Interviewer: How does a nanobody grip a site where exposed strand backbone, greasy side chains and a polar loop lie side by side? That is the problem posed by this S24 family peptidase from an unclassified Paenibacillus.

The target sequence is: MPCNSPFLKILYQIISSWRRNMGKFSYRATDNSMSGDRIYIGDVLIIEETQSYLPNEICAIANQSDISMLEFRRVEETETGHRLKASNIEIKEEIREHVIIVGRVVMAYRTP

The starting nanobody is: EVQLVESGGGLVQAGGSLRLSCVASGINIEGRPVAWYRQPPGNERDWVATILGRKPYYADSVKGRFTVSRDNAKNTLYLQMNSLEPEDTATYYCWDNFLQIWGQGTLVTVSS

Designer: It has to bury the greasy groups while giving the polar ones partners. These structures and outcomes all come from a prediction model, with no binding measurements behind them. Numbering is sequential along each chain, rather than by an antibody scheme.

Interviewer: We begin with P33L+K55S. In the binder's CDR1, P33 rests on target F25, and in CDR2, K55 meets target E49.

Designer: The pair is predicted to stabilize the complex and becomes the parent sequence. L33 reaches target F25, Y27, S68 and L70, while S55 adds a side-chain hydrogen bond to E49. Better filling and polar pairing may both contribute.

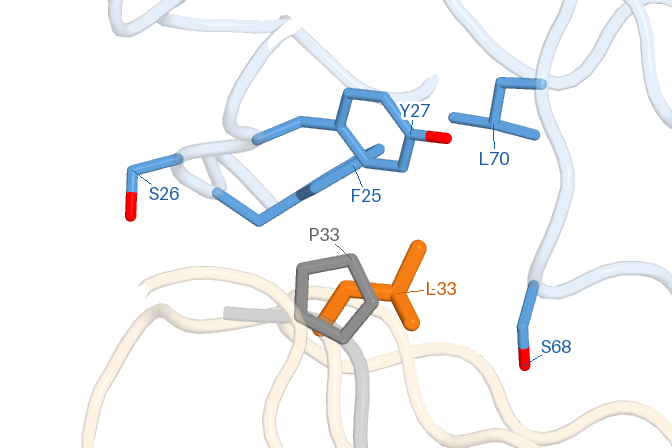
P33L near target F25, Y27, S68 and L70, with the old side chain gray, the new one orange and target residues blue. In every panel, a dashed line is a polar contact in that particular model; the text counts only contacts that most of the models share.

Interviewer: What about L52M+N97Q? Binder L52 touches target F25 and V102; N97, in CDR3, touches Y27 and bonds to the R28 backbone.

Designer: This variant scores above the parent sequence and replaces it. Flexible M52 also reaches target I67, and Q97 preserves the backbone bond. Fuller hydrophobic contact may help, though neither change is isolated.

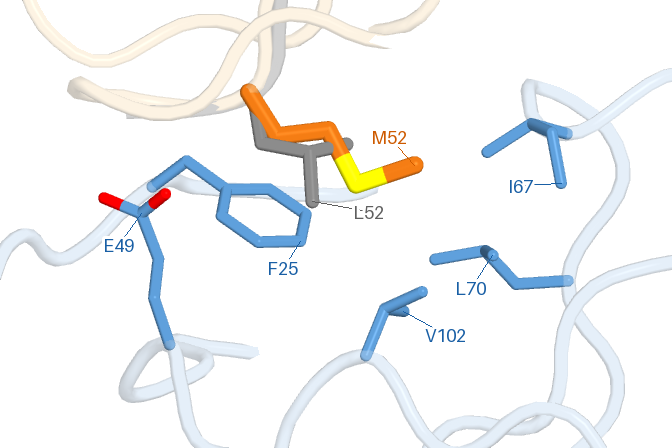
L52M near target F25, I67 and V102.

Interviewer: Next is L33N+R54K. Binder L33 sits against target F25, Y27, S68 and L70, and R54 meets N21, G23 and E49.

Designer: The calculation disfavors it, so it is dropped. N33 bonds to the S68 backbone but leaves F25 and L70, and K54 loses N21. An amide probably covers that greasy patch poorly.

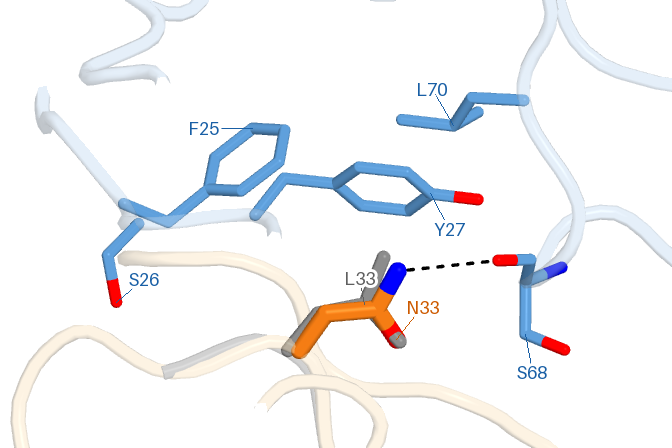
L33N near target F25, Y27, S68 and L70.

Interviewer: And R32N+F98L? Binder R32 grazes target F25 and S26, while F98 contacts S26, R28 and V44.

Designer: That is computed to be favorable, and both changes enter the parent sequence. L98 retains S26, V44 and a backbone bond to R28, and N32 only brushes S26. Binder Q97 gains contact with R28, but other contacts disappear, so the reason is unclear.

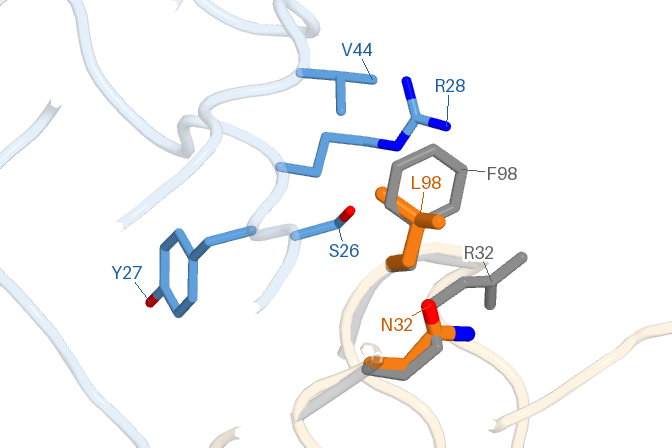
F98L and R32N near target S26, Y27, R28 and V44.

Interviewer: Consider G53R+S55T. Binder G53 hardly meets the target, and S55 hydrogen-bonds to target E49.

Designer: It scores level with the parent sequence, which stays. R53 bonds to the target's N21 and K24 backbones and to E49, and T55 keeps serine's bonds. Binder M52 loses I67, perhaps offsetting the additions.

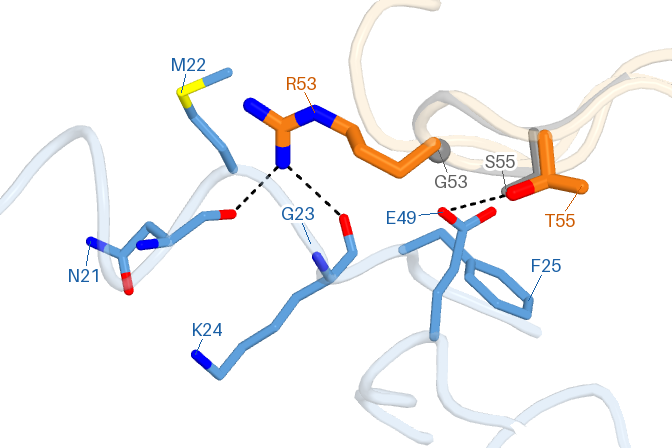
G53R and S55T near target N21, K24 and E49.

Interviewer: How does T50L+M52V fare? Binder T50 hydrogen-bonds to target S68, and M52 lies against F25, I67 and V102.

Designer: It is predicted to destabilize the complex greatly. L50 touches I67 and S68 but has no hydroxyl to offer, and the shorter V52 misses I67. Binder L33 and Y57 also lose contacts, suggesting a wider disturbance.

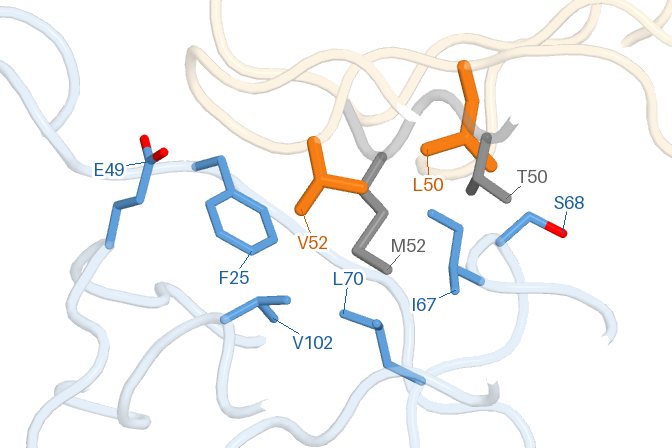
M52V and T50L near target F25, I67, S68 and V102.

Interviewer: Then comes G31W+W95Q. Binder G31 pairs backbones with target S26, and W95 leans on M69.

Designer: This one scores below the parent sequence. W31 keeps the pairing and reaches target I15, but Q95 finds no lasting partner. Losing the large ring at 95 plausibly outweighs the new contact.

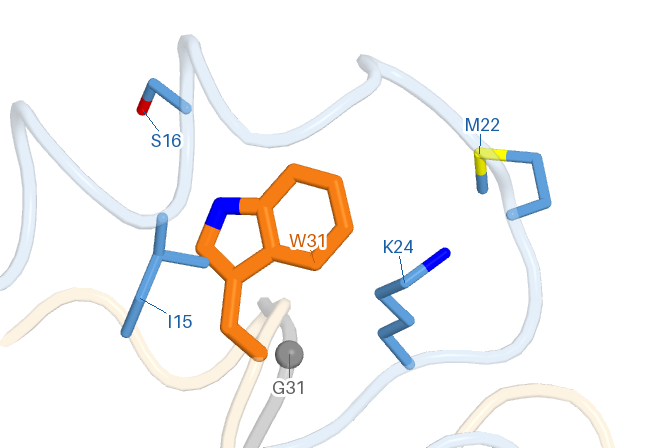
G31W near target I15, M22 and K24, with the old binder laid onto the new pose.

Interviewer: What of T50K+M52F, again replacing the binder's hydroxyl at target S68 and its methionine against F25, I67 and V102?

Designer: The calculation strongly disfavors it. K50 bonds to the I67 backbone instead of S68, and F52 trades I67 for L70. Binder L33 loses F25 and S68, so the added bulk may displace its neighbors.

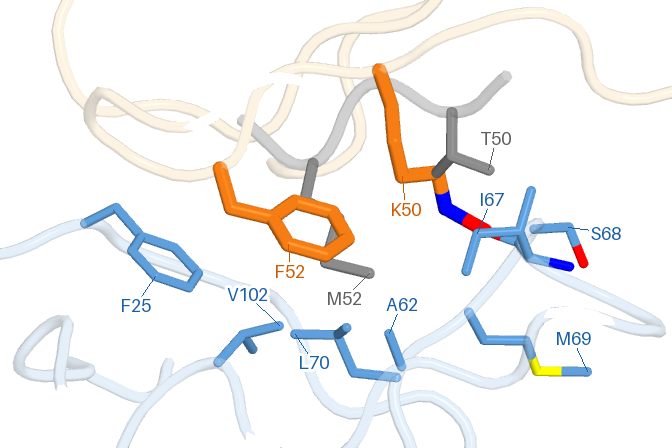
M52F and T50K near target F25, I67, S68 and L70.

Interviewer: Take R54Y+L98R. Binder R54 now holds target E49 through its backbone, and L98 touches S26 and V44 while bonding to R28.

Designer: The computed effect is about neutral, so neither is kept. R98 gives up V44 and brings positive charge near target R28, while Y54 adds G23. Both keep their backbone bonds, which may explain the tolerance.

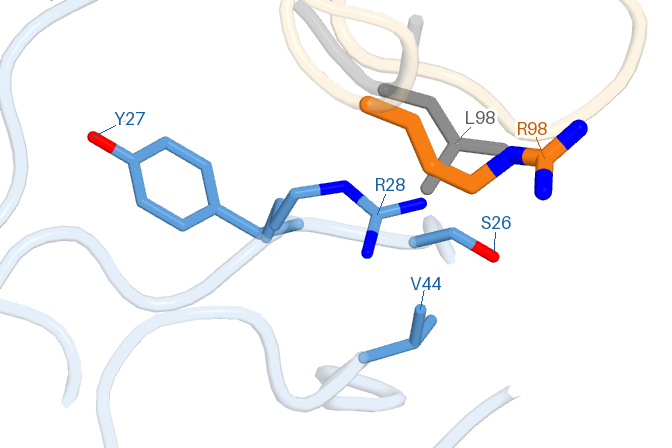
L98R near target S26, R28 and V44.

Interviewer: And N32S+G53S, at binder positions that only skim the target?

Designer: The calculation shows no real preference, and the parent sequence stands. S32 remains peripheral, while S53 bonds to the target's G23 and K24 backbones. As with arginine at 53, binder M52 loses I67, possibly cancelling any gain.

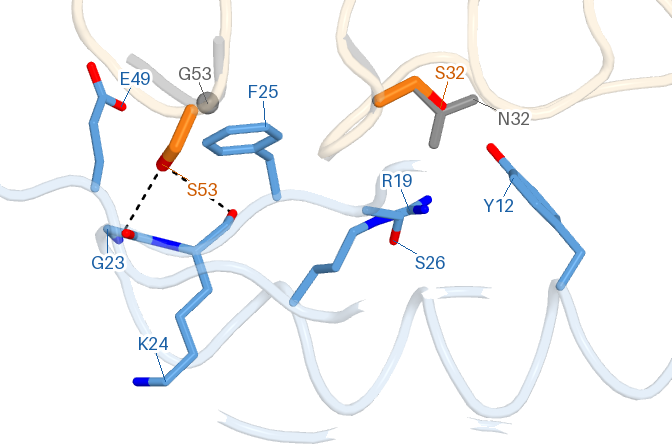
G53S and N32S near target G23, K24 and S26, with the old binder laid onto the new pose.

Interviewer: Now L33P+L98P. Binder L33 covers target F25, Y27 and S68, and L98 covers S26 and V44.

Designer: That is computed to be highly unfavorable. P33 contacts just F25 and S26, and P98 retains only the backbone bond to R28. Proline's short, rigid ring probably covers too little and may distort the loops.

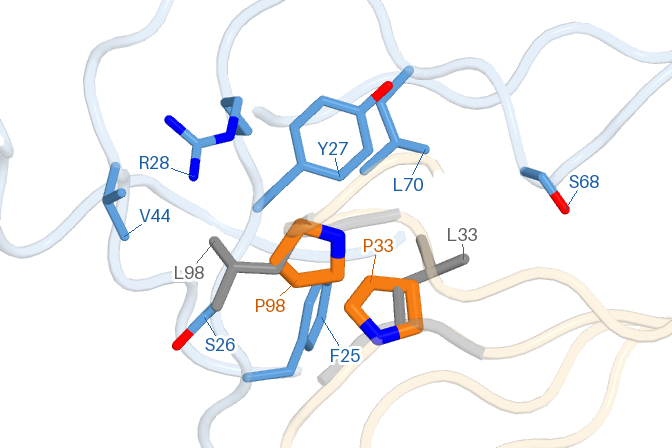
L33P and L98P near target F25, Y27, V44 and S68.

Interviewer: What happens with Y57T+L99H? Binder Y57 rests against target I67 and V102, and L99 grazes R28.

Designer: Predicted stability is essentially unchanged, so it is not adopted. T57 keeps I67 and swaps V102 for Q13, and H99 has no steady partner. The binder's backbone bonds from 54 and 55 to E49 vanish too, so they seem dispensable here.

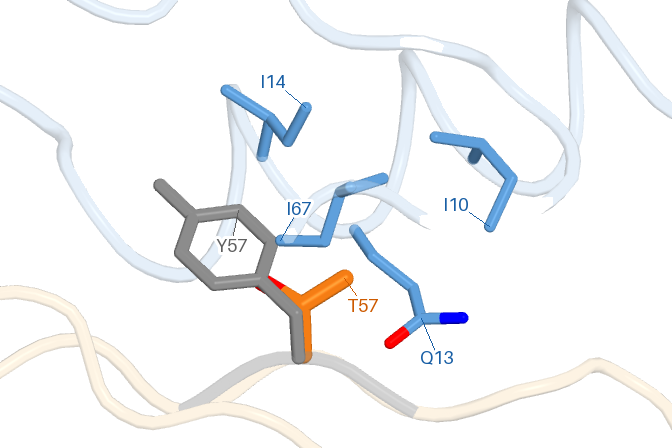
Y57T near target Q13 and I67, with the old binder laid onto the new pose.

Interviewer: Next, R54L+L98Y, where binder R54 bonds to target E49 and L98 meets S26, R28 and V44.

Designer: It scores alongside the parent sequence without displacing it. L54 adds G23, Y98 retains S26 and V44, and both backbone bonds survive. These positions apparently accept quite different side chains.

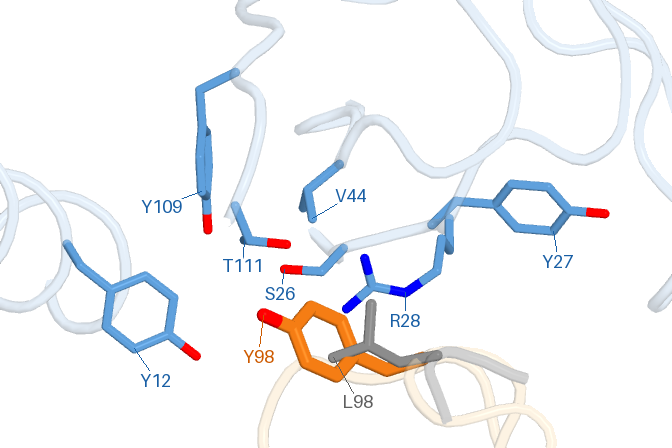
L98Y near target S26, R28 and V44.

Interviewer: How about L33D+Y57E? Binder L33 touches target F25, Y27 and S68; Y57 touches I67 and V102.

Designer: It falls far below the parent sequence. The model cannot place the binder reliably, so no new contacts can be trusted. Burying carboxylates against hydrophobic surfaces is a likely cost.

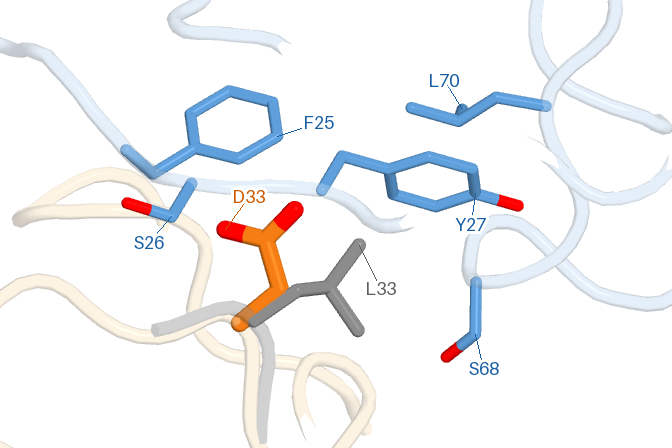
L33D near target F25, Y27 and S68, with the variant laid onto the earlier design's pose.

Interviewer: And L33F+R54A, replacing that same binder leucine and the arginine whose backbone holds target E49?

Designer: A large destabilization is predicted. F33 keeps leucine's partners and adds L70, but A54 loses the E49 bond, and binder T50 and W95 lose contacts. The ring may be too bulky, though the contacts don't settle the cause.

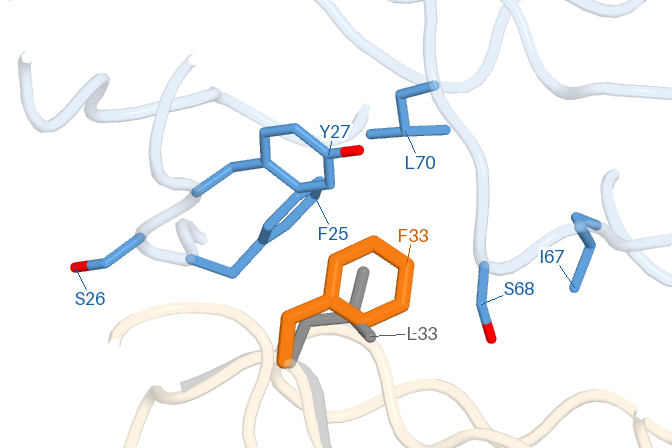
L33F near target F25, Y27, S68 and L70, with the old binder laid onto the new pose.

Interviewer: Then G31D+L33H. Binder G31 pairs with the target's S26 backbone, and L33 sits on F25, Y27 and S68.

Designer: This is heavily disfavored by the calculation. D31 loses the pairing, and H33 leaves F25 despite bonding to the S68 backbone. Either loss could matter, and asparagine at 33 shows the same trade.

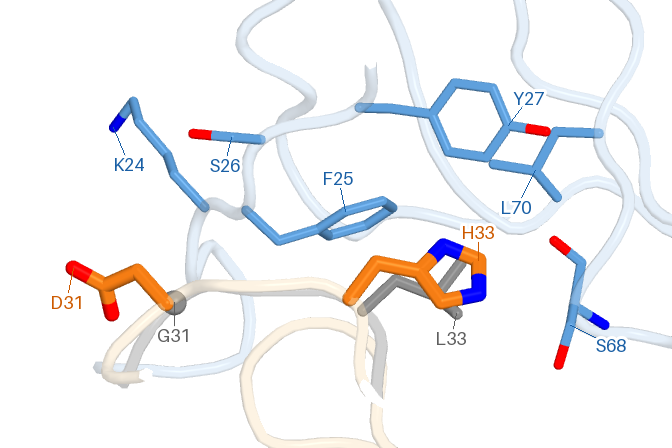
L33H and G31D near target F25, S26 and S68.

Interviewer: What about R54F+S55K? Both binder residues bond to target E49 through their backbones, and S55 also uses its hydroxyl.

Designer: It is computed to be roughly neutral and is left aside. F54 touches target M22, and the backbone bonds persist without the hydroxyl's. That hints that P33L matters more than K55S in the first variant.

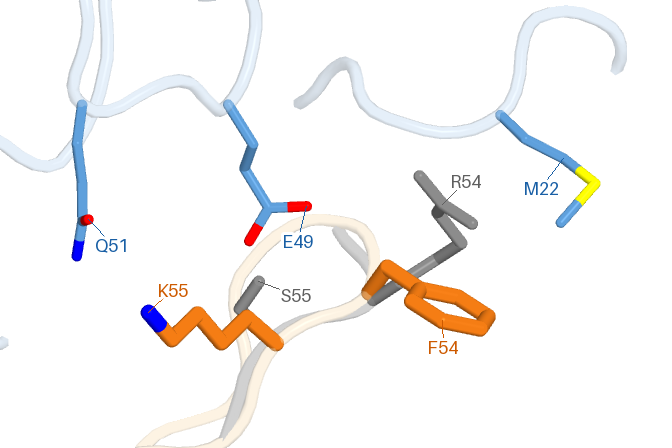
R54F and S55K near target M22 and E49, with the old binder laid onto the new pose.

Interviewer: Consider R54Y+Q97I. Binder R54 holds target E49, while Q97 touches Y27 and R28 and bonds to the R28 backbone.

Designer: The result is computed to be very unfavorable. Y54 keeps its bond, and I97 keeps the touching surfaces but cannot hydrogen-bond through its side chain. Since R54Y is tolerated in an earlier variant, Q97I is the likelier cause.

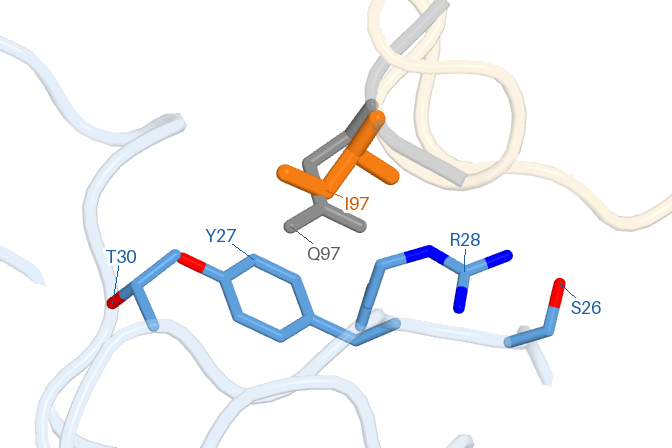
Q97I near target Y27 and R28, with the old binder laid onto the new pose.

Interviewer: And T50L+L98R? Binder T50 bonds to target S68, and L98 contacts S26 and V44.

Designer: It is predicted to destabilize the complex. L50 loses the S68 bond, and R98 again leaves V44 and approaches target R28. L98R is tolerated alongside R54Y, so suspicion falls on the missing hydroxyl.

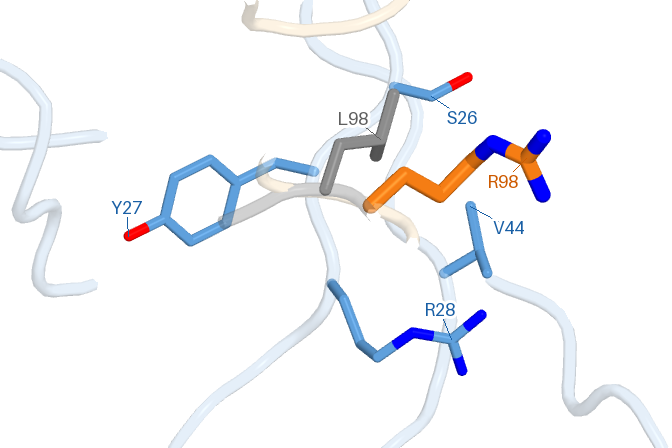
L98R near target S26, R28 and V44.

Interviewer: Which design comes out best overall?

Designer: The one carrying R32N+P33L+L52M+K55S+N97Q+F98L, which scores far above the start and has a confidently predicted interface.

Its sequence is: EVQLVESGGGLVQAGGSLRLSCVASGINIEGNLVAWYRQPPGNERDWVATIMGRSPYYADSVKGRFTVSRDNAKNTLYLQMNSLEPEDTATYYCWDQLLQIWGQGTLVTVSS

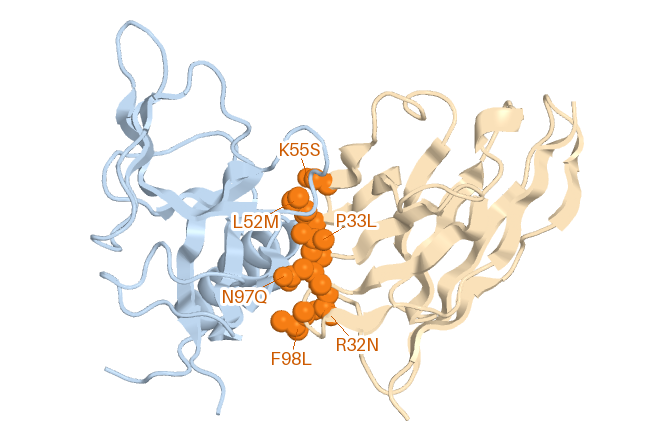
The final complex, with the target pale blue, the binder pale orange and side chains that differ from the start as orange spheres.

Interviewer: So what does this target want from a binder?

Designer: The predictions favor medium-sized hydrophobic side chains at the center: binder L33 against target F25 and Y27, and M52 against F25, I67 and V102. Around them, they favor a small hydroxyl at 50 for S68, an amide at 97 for the R28 backbone, and backbone pairing between 31 and S26. Binder Y37, W47 and W95 cover the target loop from S65 to M69 and appear worth keeping.

Binder positions 32, 53, 54, 55 and 98 look more forgiving, and extra contacts at 53 bring no computed gain. The predictions discourage polar, charged, aromatic or proline residues at 33, losing the hydrogen bonds at 50 or 97, and valine or phenylalanine at 52. Since every variant pairs changes, these individual preferences remain inferences.